The target is a small CPxCG-related zinc finger protein from Halobacteriales, or possibly one domain of it, and the binder is a helical minibinder of 83 residues.

Target: MRCPVCNAAVVPFDVPEEYRGHLPAETEHAGLCSRCLRLHPADEGDGDFEQLGEEFPQDPDVAVPMAIAIGLLDSLALNRQNIEELLDVVIEAGVDPILTVDRLQTQGSTDPAVDLNRRMEQLQQLINANSEEEAA

Starting binder: NLSKEFKNLQKDFERFMRKGGKSQVEVFLDSLLDDFDEGFEDVREKAKEAKEVLKKVGDEMLEEMLSDSMEELFEKLREKMNQ

Structure prediction before any mutation:
């Protein structure tokens, strides 16, 4: 599968039922473009996460929520809660999503559609507001 | 499904207005401006207008003074997302 926007290879993956509501289209398969990091519907899910870099998570239980969250950063305000829920799974598995996003954004092989590091910073500021509310 | 995302966006805004502060509302408006760029000029204009109101109000008057501007913003956004 090729990205309809930038024509780079797309990494397809299966979307577990629990994450389908987190996607705009609620598809069984999705794919993350290996260059622009846009999320697309896909016809199959047998992709190789190594195409997103050697240091990207390879375990689908971690890689899939991480990949979906990265794609959703394109629309942070719309998807703030969904992104937060996906990243909680990644964090519980022991993977640092801030570091993962930074590695992707700084790789010479990627040309992200948005400033992912900036989007992650905005997310943290919005999460901190919610965390203070819950702690009270 | 844009309808679900729109509802979540409204819930976030209402929460930030009631329990957050001026700085969190500003980050929310900035994230909206980042989400909606080309093709959403009307939405972006309303978000910028809301930011100008935000500069003029304190935290205690935030919900009262900003609610009309935000209703206009969400109306424009709803119109564009339904097109």
């Amino acid at each position: 599968m090729r990205c309809p926007v930038c024509n780079a290879a797309v990494v397809p993956f299966d979307v577990p039922e629990e994450y389908r509501g987190h996607l705009p289209a609620e598809t069984e398969h999705a794919g993350l473009c290996s260059r622009c990091l846009r999320l697309h519907p896909a016809d199959e899910g047998d992709g190789d996460f190594e195409q997103l870099g050697e240091e990207f998570p390879q375990d689908p239980d971690v890689a899939v929520p991480m990949a979906i969250a990265i794609g959703l950063l394109d629309s942070l305000a719309l998807n703030r809660q969904n992104i937060e829920e996906l990243l909680d799974v990644v964090i519980e598995a022991g993977v640092d999503p801030i570091l993962t996003v930074d590695r992707l954004q700084t790789q010479g092989s990627t040309d992200p559609a948005v400033d992912l590091n900036r989007r992650m910073e905005q997310l943290q500021q919005l999460i901190n507001a919610n965390s203070e509310e819950e702690a009270a | 499904n844009l309808s679900k995302e729109f509802k979540n966006l409204q819930k976030d805004f209402e929460r930030f207005m009631r329990k957050g502060g001026k700085s969190q509302v500003e980050v929310f408006l900035d994230s909206l401006l980042d989400d909606f760029d080309e093709g959403f000029e009307d939405v972006r204009e309303k978000a910028k207008e809301a930011k100008e109101v935000l500069k003029k109000v304190g935290d205690e008057m935030l919900e009262e003074m900003l609610s009309d501007s935000m209703e206009e913003l969400f109306e424009k956004l709803r119109e564009k997302m339904n097109q």

The site is largely helical. The binder's first two helices meet a mostly nonpolar target patch at Leu76, Ala77 and Leu78, and a second stretch from Gln122 to Ala129. Target Arg80, Arg118, Arg119 and Glu133 supply salt bridges. All structures and outcomes here are computed rather than measured. Every mutation is in the binder.

## Mutant 1: D30A+D35E

The D30A+D35E mutant shows sharply reduced predicted binding. Binder Asp30 only grazes target Gln122, but Asp35, also on helix 2, hydrogen-bonds to the target backbone from Leu76 to Leu78 and pairs with Arg119. The longer glutamate may overshoot that arrangement, though the mutant has no reliable pose to inspect.

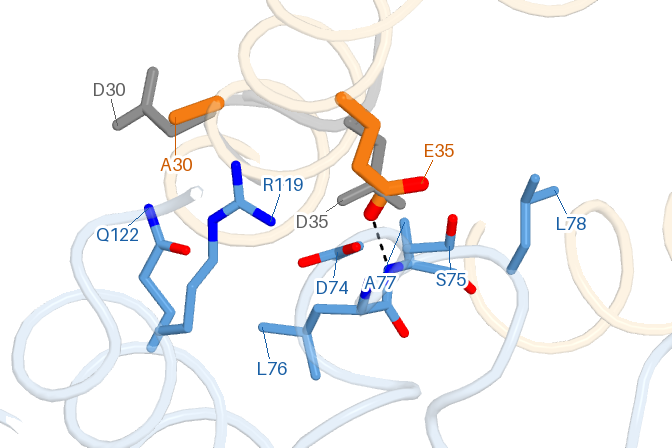
D35E and D30A near target Asp74 to Leu78, Arg119 and Gln122, with old side chains gray, new ones orange and target residues blue. Only one of the repeated predictions is pictured each time, with dashes for its possible hydrogen bonds; the text counts only contacts that most of the models share.

## Mutant 2: L9Q+F28Y+L32Y

In silico, L9Q+F28Y+L32Y should lower affinity greatly. In the running best, Leu9 covers target Ala77 and Leu78, Leu32 rests on Ala77, and Phe28 brushes Leu126. The mutant cannot be placed confidently, perhaps because all three mutations bring polar groups to a greasy surface.

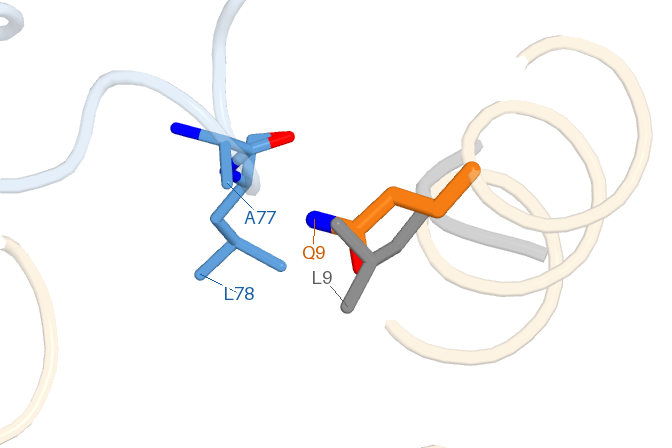
L9Q beside target Ala77 and Leu78.

## Mutant 3: V27L+F28Y+D34S

If V27L+F28Y+D34S is applied, binding is expected to go down. Binder Val27 lies against target Gln122, Gln125 and Leu126, while Asp34 engages Arg118, Arg119 and Gln122. Serine cannot keep the Arg118 salt bridge, a plausible cost, but the pose is uncertain and the other mutations may contribute.

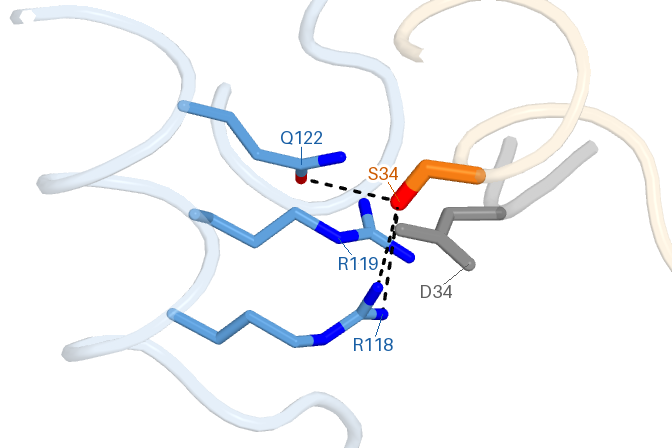
D34S with target Arg118, Arg119 and Gln122.

## Mutant 4: D12S+Q24E

Against the running best, D12S+Q24E is predicted to make a far poorer binder. It removes the helix 1 charge that pairs with target Arg80 and adds one where binder Gln24 meets target Ala129. Either could hurt, and no dependable pose emerges.

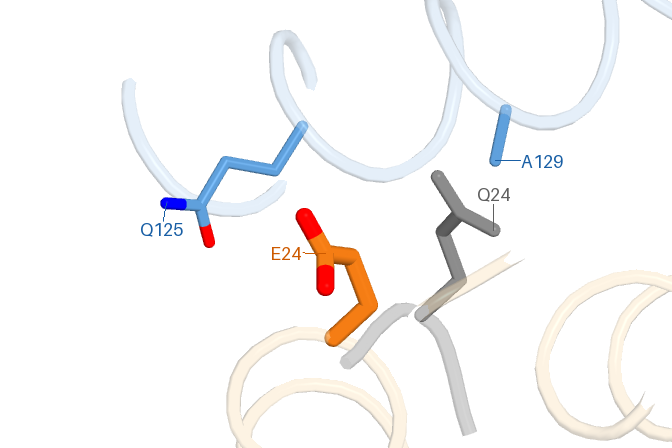
Q24E near target Gln125 and Ala129.

## Mutant 5: D12K+K19R+V27I

The D12K+K19R+V27I mutant shows much weaker modelled binding, again without a trustworthy pose. K19R keeps the charge facing target Glu133, and V27I adds a little bulk. D12K turns attraction to target Arg80 into likely repulsion, making it the natural suspect.

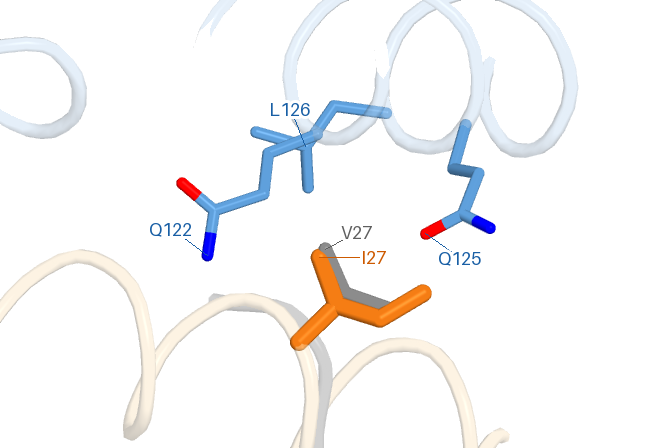
V27I with target Gln122, Gln125 and Leu126.

## Mutant 6: S31T

In silico, S31T should raise affinity. Binder Ser31, on helix 2, only skims target Leu76, Ala77, Gln122 and Leu126, whereas threonine sits firmly against Leu76 and Ala77. Its extra methyl probably fills a small nonpolar gap, outweighing binder Val27's lost contact with target Gln122. This becomes the running best.

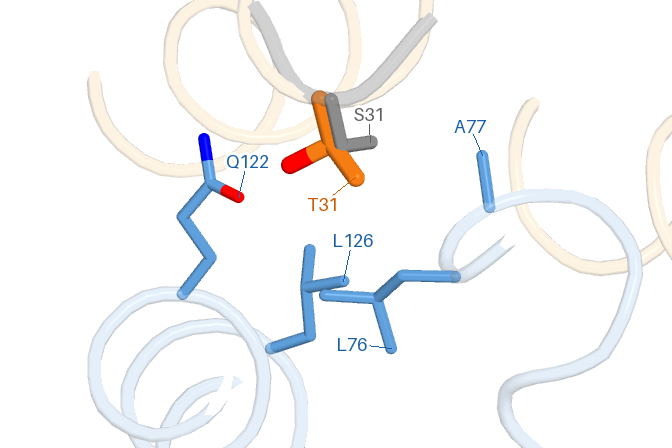
S31T among target Leu76, Ala77, Gln122 and Leu126.

## Mutant 7: S23K

If S23K is applied, computed binding stays about flat. Neither side chain makes a lasting target contact from this helix 2 position. Elsewhere, binder Glu5 gains contact with target Leu78 while binder Phe36 loses it. The mutation is set aside.

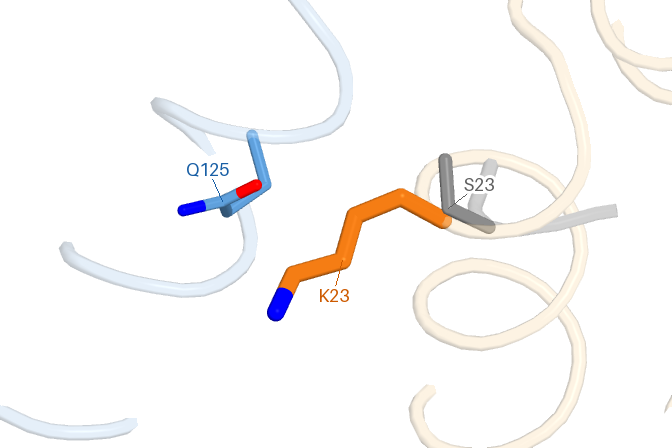
S23K near target Gln125.

## Mutant 8: E5S+F16Y+M17V

Against the running best, E5S+F16Y+M17V is predicted to make a far better binder. On helix 1, Glu5 only grazes target Leu78, Asn79 and Asn82, while Ser5 settles against Leu78, which may prefer a small, uncharged neighbour. Binder Tyr16 keeps phenylalanine's contact with target Leu126 but loses Ala129, and position 17 has no steady contact either way. No single mutation can take the credit, and all three are carried forward.

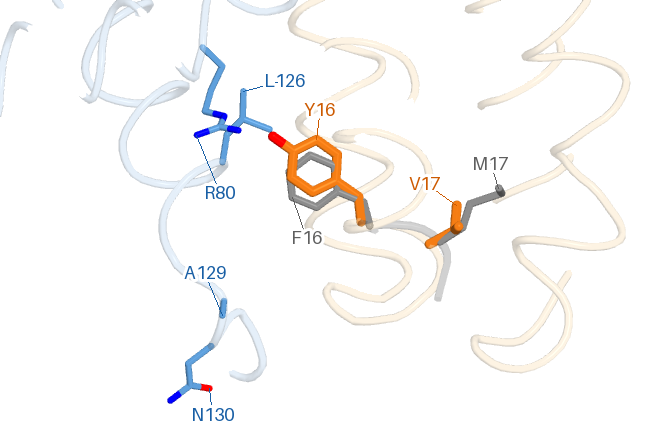
F16Y and M17V near target Arg80, Leu126, Ala129 and Asn130.

## Mutant 9: N1S+D35A

The N1S+D35A mutant shows greatly reduced predicted binding. At the binder's N-terminus, serine drops Asn1's hydrogen bond to the backbone of target Pro24. Binder Ala35 touches target Ser75 and Leu78 but loses aspartate's backbone hydrogen bonds and Arg119 salt bridge. Binder Asp34 switches from target Arg118 to Arg119, apparently too little compensation.

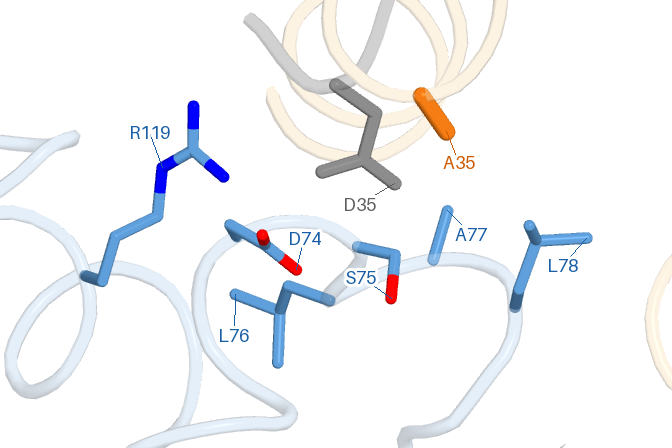
D35A with target Asp74 to Leu78 and Arg119.

## Mutant 10: S23V+Q24R

In silico, S23V+Q24R should lower affinity. Binder position 23 stays out of steady contact. Gln24, however, hydrogen-bonds to the backbone of target Gln125 and Leu126, which arginine merely brushes, so the shorter amide seems the better fit. Binder Ser5 also leaves target Leu78.

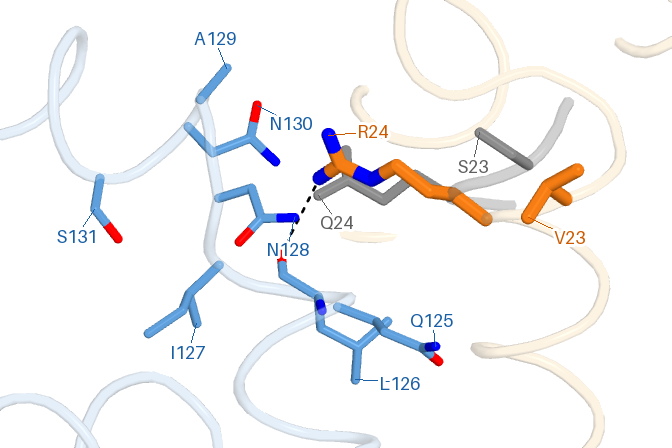
Q24R and S23V along target Gln125 to Ser131.

## Mutant 11: S23K+D42E

If S23K+D42E is applied, binding is expected to go up. Binder Lys23 now reaches toward target Glu132 and Glu133, a suitable charge but a marginal contact. Position 42, on helix 3, stays clear of the target. Elsewhere, binder Asn1 gains hydrogen bonds to target Leu23 and Glu26, and binder Phe28 meets target Ala77. S23K alone was neutral in an earlier background, so the source of the gain is unclear. Both mutations join the running best.

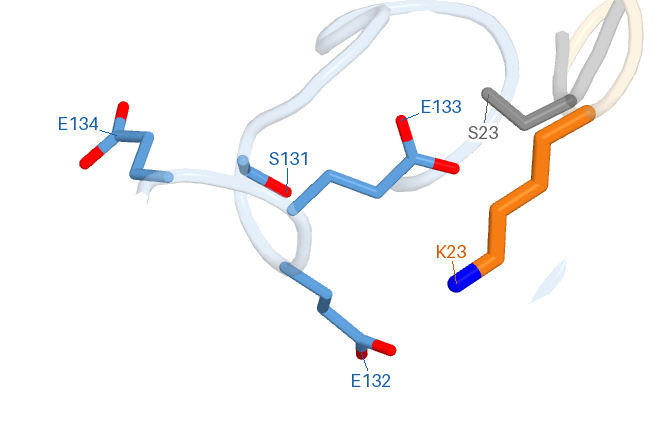
S23K near target Ser131 to Glu134.

## Mutant 12: F40S

Against the running best, F40S is predicted to make a poorer binder. This loop position has no steady target contact before or after, yet binder Asn1 loses its bond to target Leu23 and binder Ser5 slips off target Leu78. The phenylalanine may support the binder's own fold.

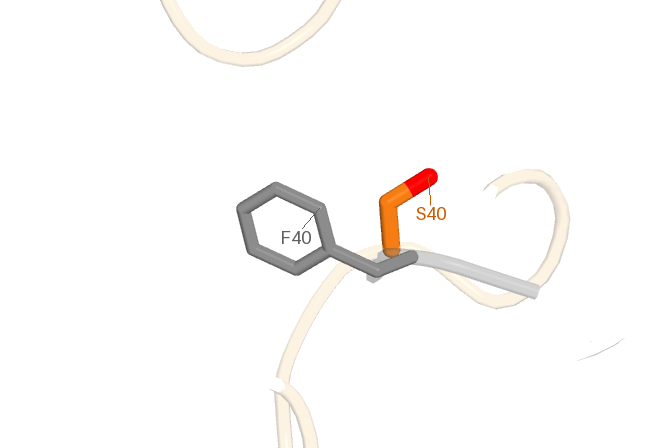
F40S, with no target residue close enough to be drawn.

## Mutant 13: R15Y+D35K

The R15Y+D35K mutant shows far weaker computed binding and no credible pose. Replacing binder Arg15 removes a like charge near target Arg80. Lys35, though, would face target Arg119 with the same charge and cannot accept aspartate's backbone hydrogen bonds, which probably overwhelms any relief.

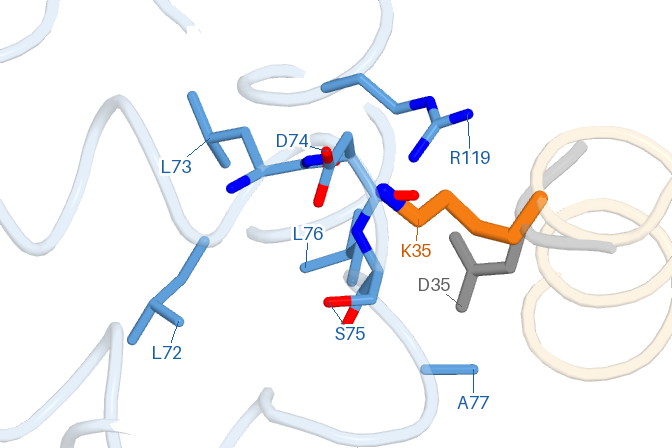
D35K laid onto the earlier design's pose, near target Leu72 to Ala77 and Arg119.

## Mutant 14: N1I+F28I

In silico, N1I+F28I should lower affinity steeply. Binder Asn1 makes backbone hydrogen bonds with target Gly21 and Leu23 and another bond to Glu26, and isoleucine keeps none. Binder position 28 trades target Ala77 for Leu126, while binder Gln24 loses its hold on Leu126 and Met81 leaves target Leu78. New contacts from binder Tyr16 and Phe36 do not appear to compensate.

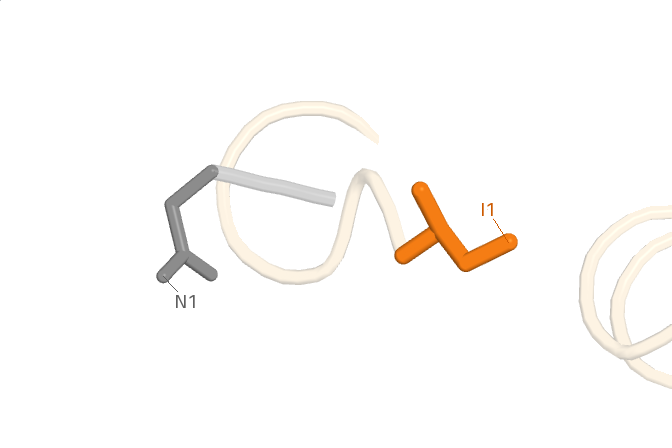
N1I, with the old binder laid onto the new pose and no target residue close enough to be drawn.

## Mutant 15: F28L+D68G

If F28L+D68G is applied, predicted binding falls a long way. Binder Leu28 still meets target Ala77, and position 68 has no steady contact, so the direct contacts explain little. Binder Asn1 and Gln24 both lose hydrogen bonds. Glycine may weaken helix 4, or the smaller leucine may loosen the packing.

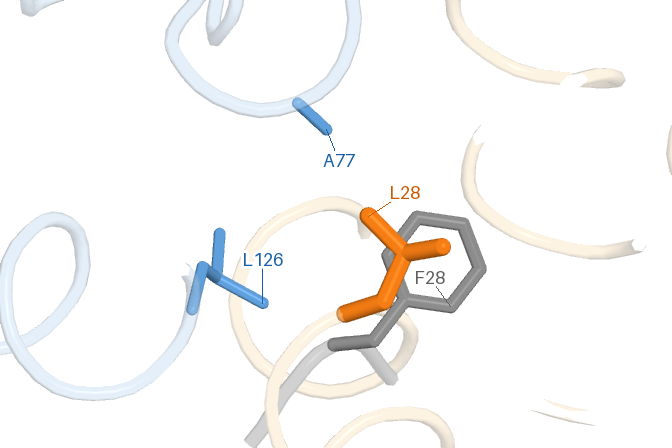
F28L with target Ala77 and Leu126.

## Mutant 16: F6M

Against the running best, F6M is predicted to leave binding about unchanged. Methionine gives up binder Phe6's contact with target Leu78, and binder Asn1 loses its bond to target Leu23. Both seem dispensable here, but the mutation is not kept.

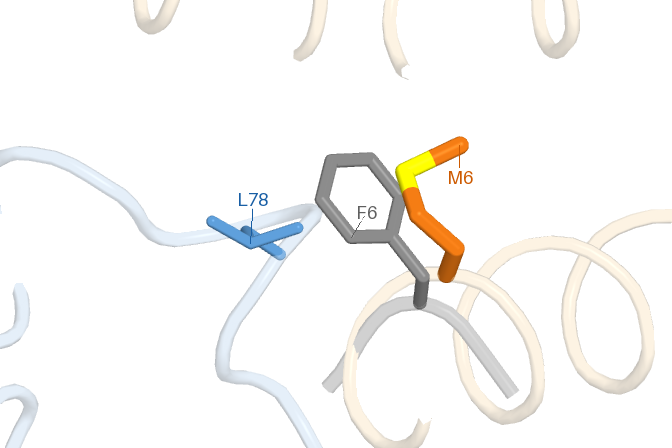
F6M beside target Leu78.

## What the target wants

The best design is mutant 11, carrying E5S+F16Y+M17V+S23K+S31T+D42E. It has a confidently modelled interface and is predicted to bind far better than the start.

Final binder: NLSKSFKNLQKDFERYVRKGGKKQVEVFLDTLLDDFDEGFEEVREKAKEAKEVLKKVGDEMLEEMLSDSMEELFEKLREKMNQ

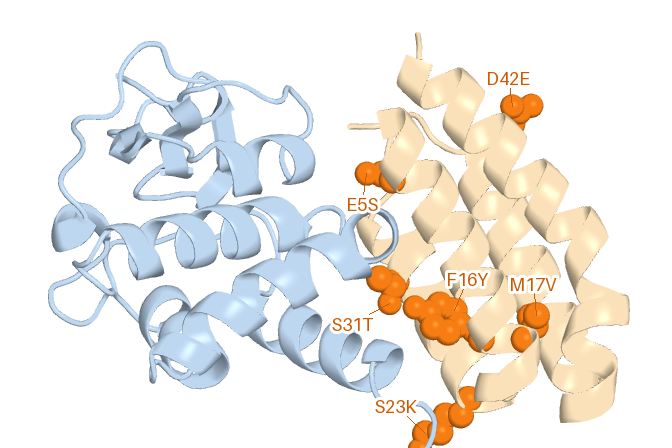
The final complex, with the target pale blue, the binder pale orange and side chains that differ from the start as orange spheres.

The predictions favor close, uncharged cover for target Leu76, Ala77 and Leu78, from binder Ser5, Leu9, Phe28, Thr31 and Leu32. Thr31 is the one gain traced to a single mutation. Target Leu126 is covered by binder Tyr16 and Val27, with Gln24 bonding to its backbone.

They also favor aspartates at binder positions 12, 34 and 35, facing target Arg80, Arg118 and Arg119, and Asn1 beside target Gly21 to Glu26. Asp35 looks especially important, since every mutant replacing it fares far worse, although each carries a second mutation.

The models argue against removing or reversing those negative charges, adding polar bulk over the nonpolar patch, or charging position 24. They also discourage replacing Phe40 with serine, even though it makes no steady contact with the target.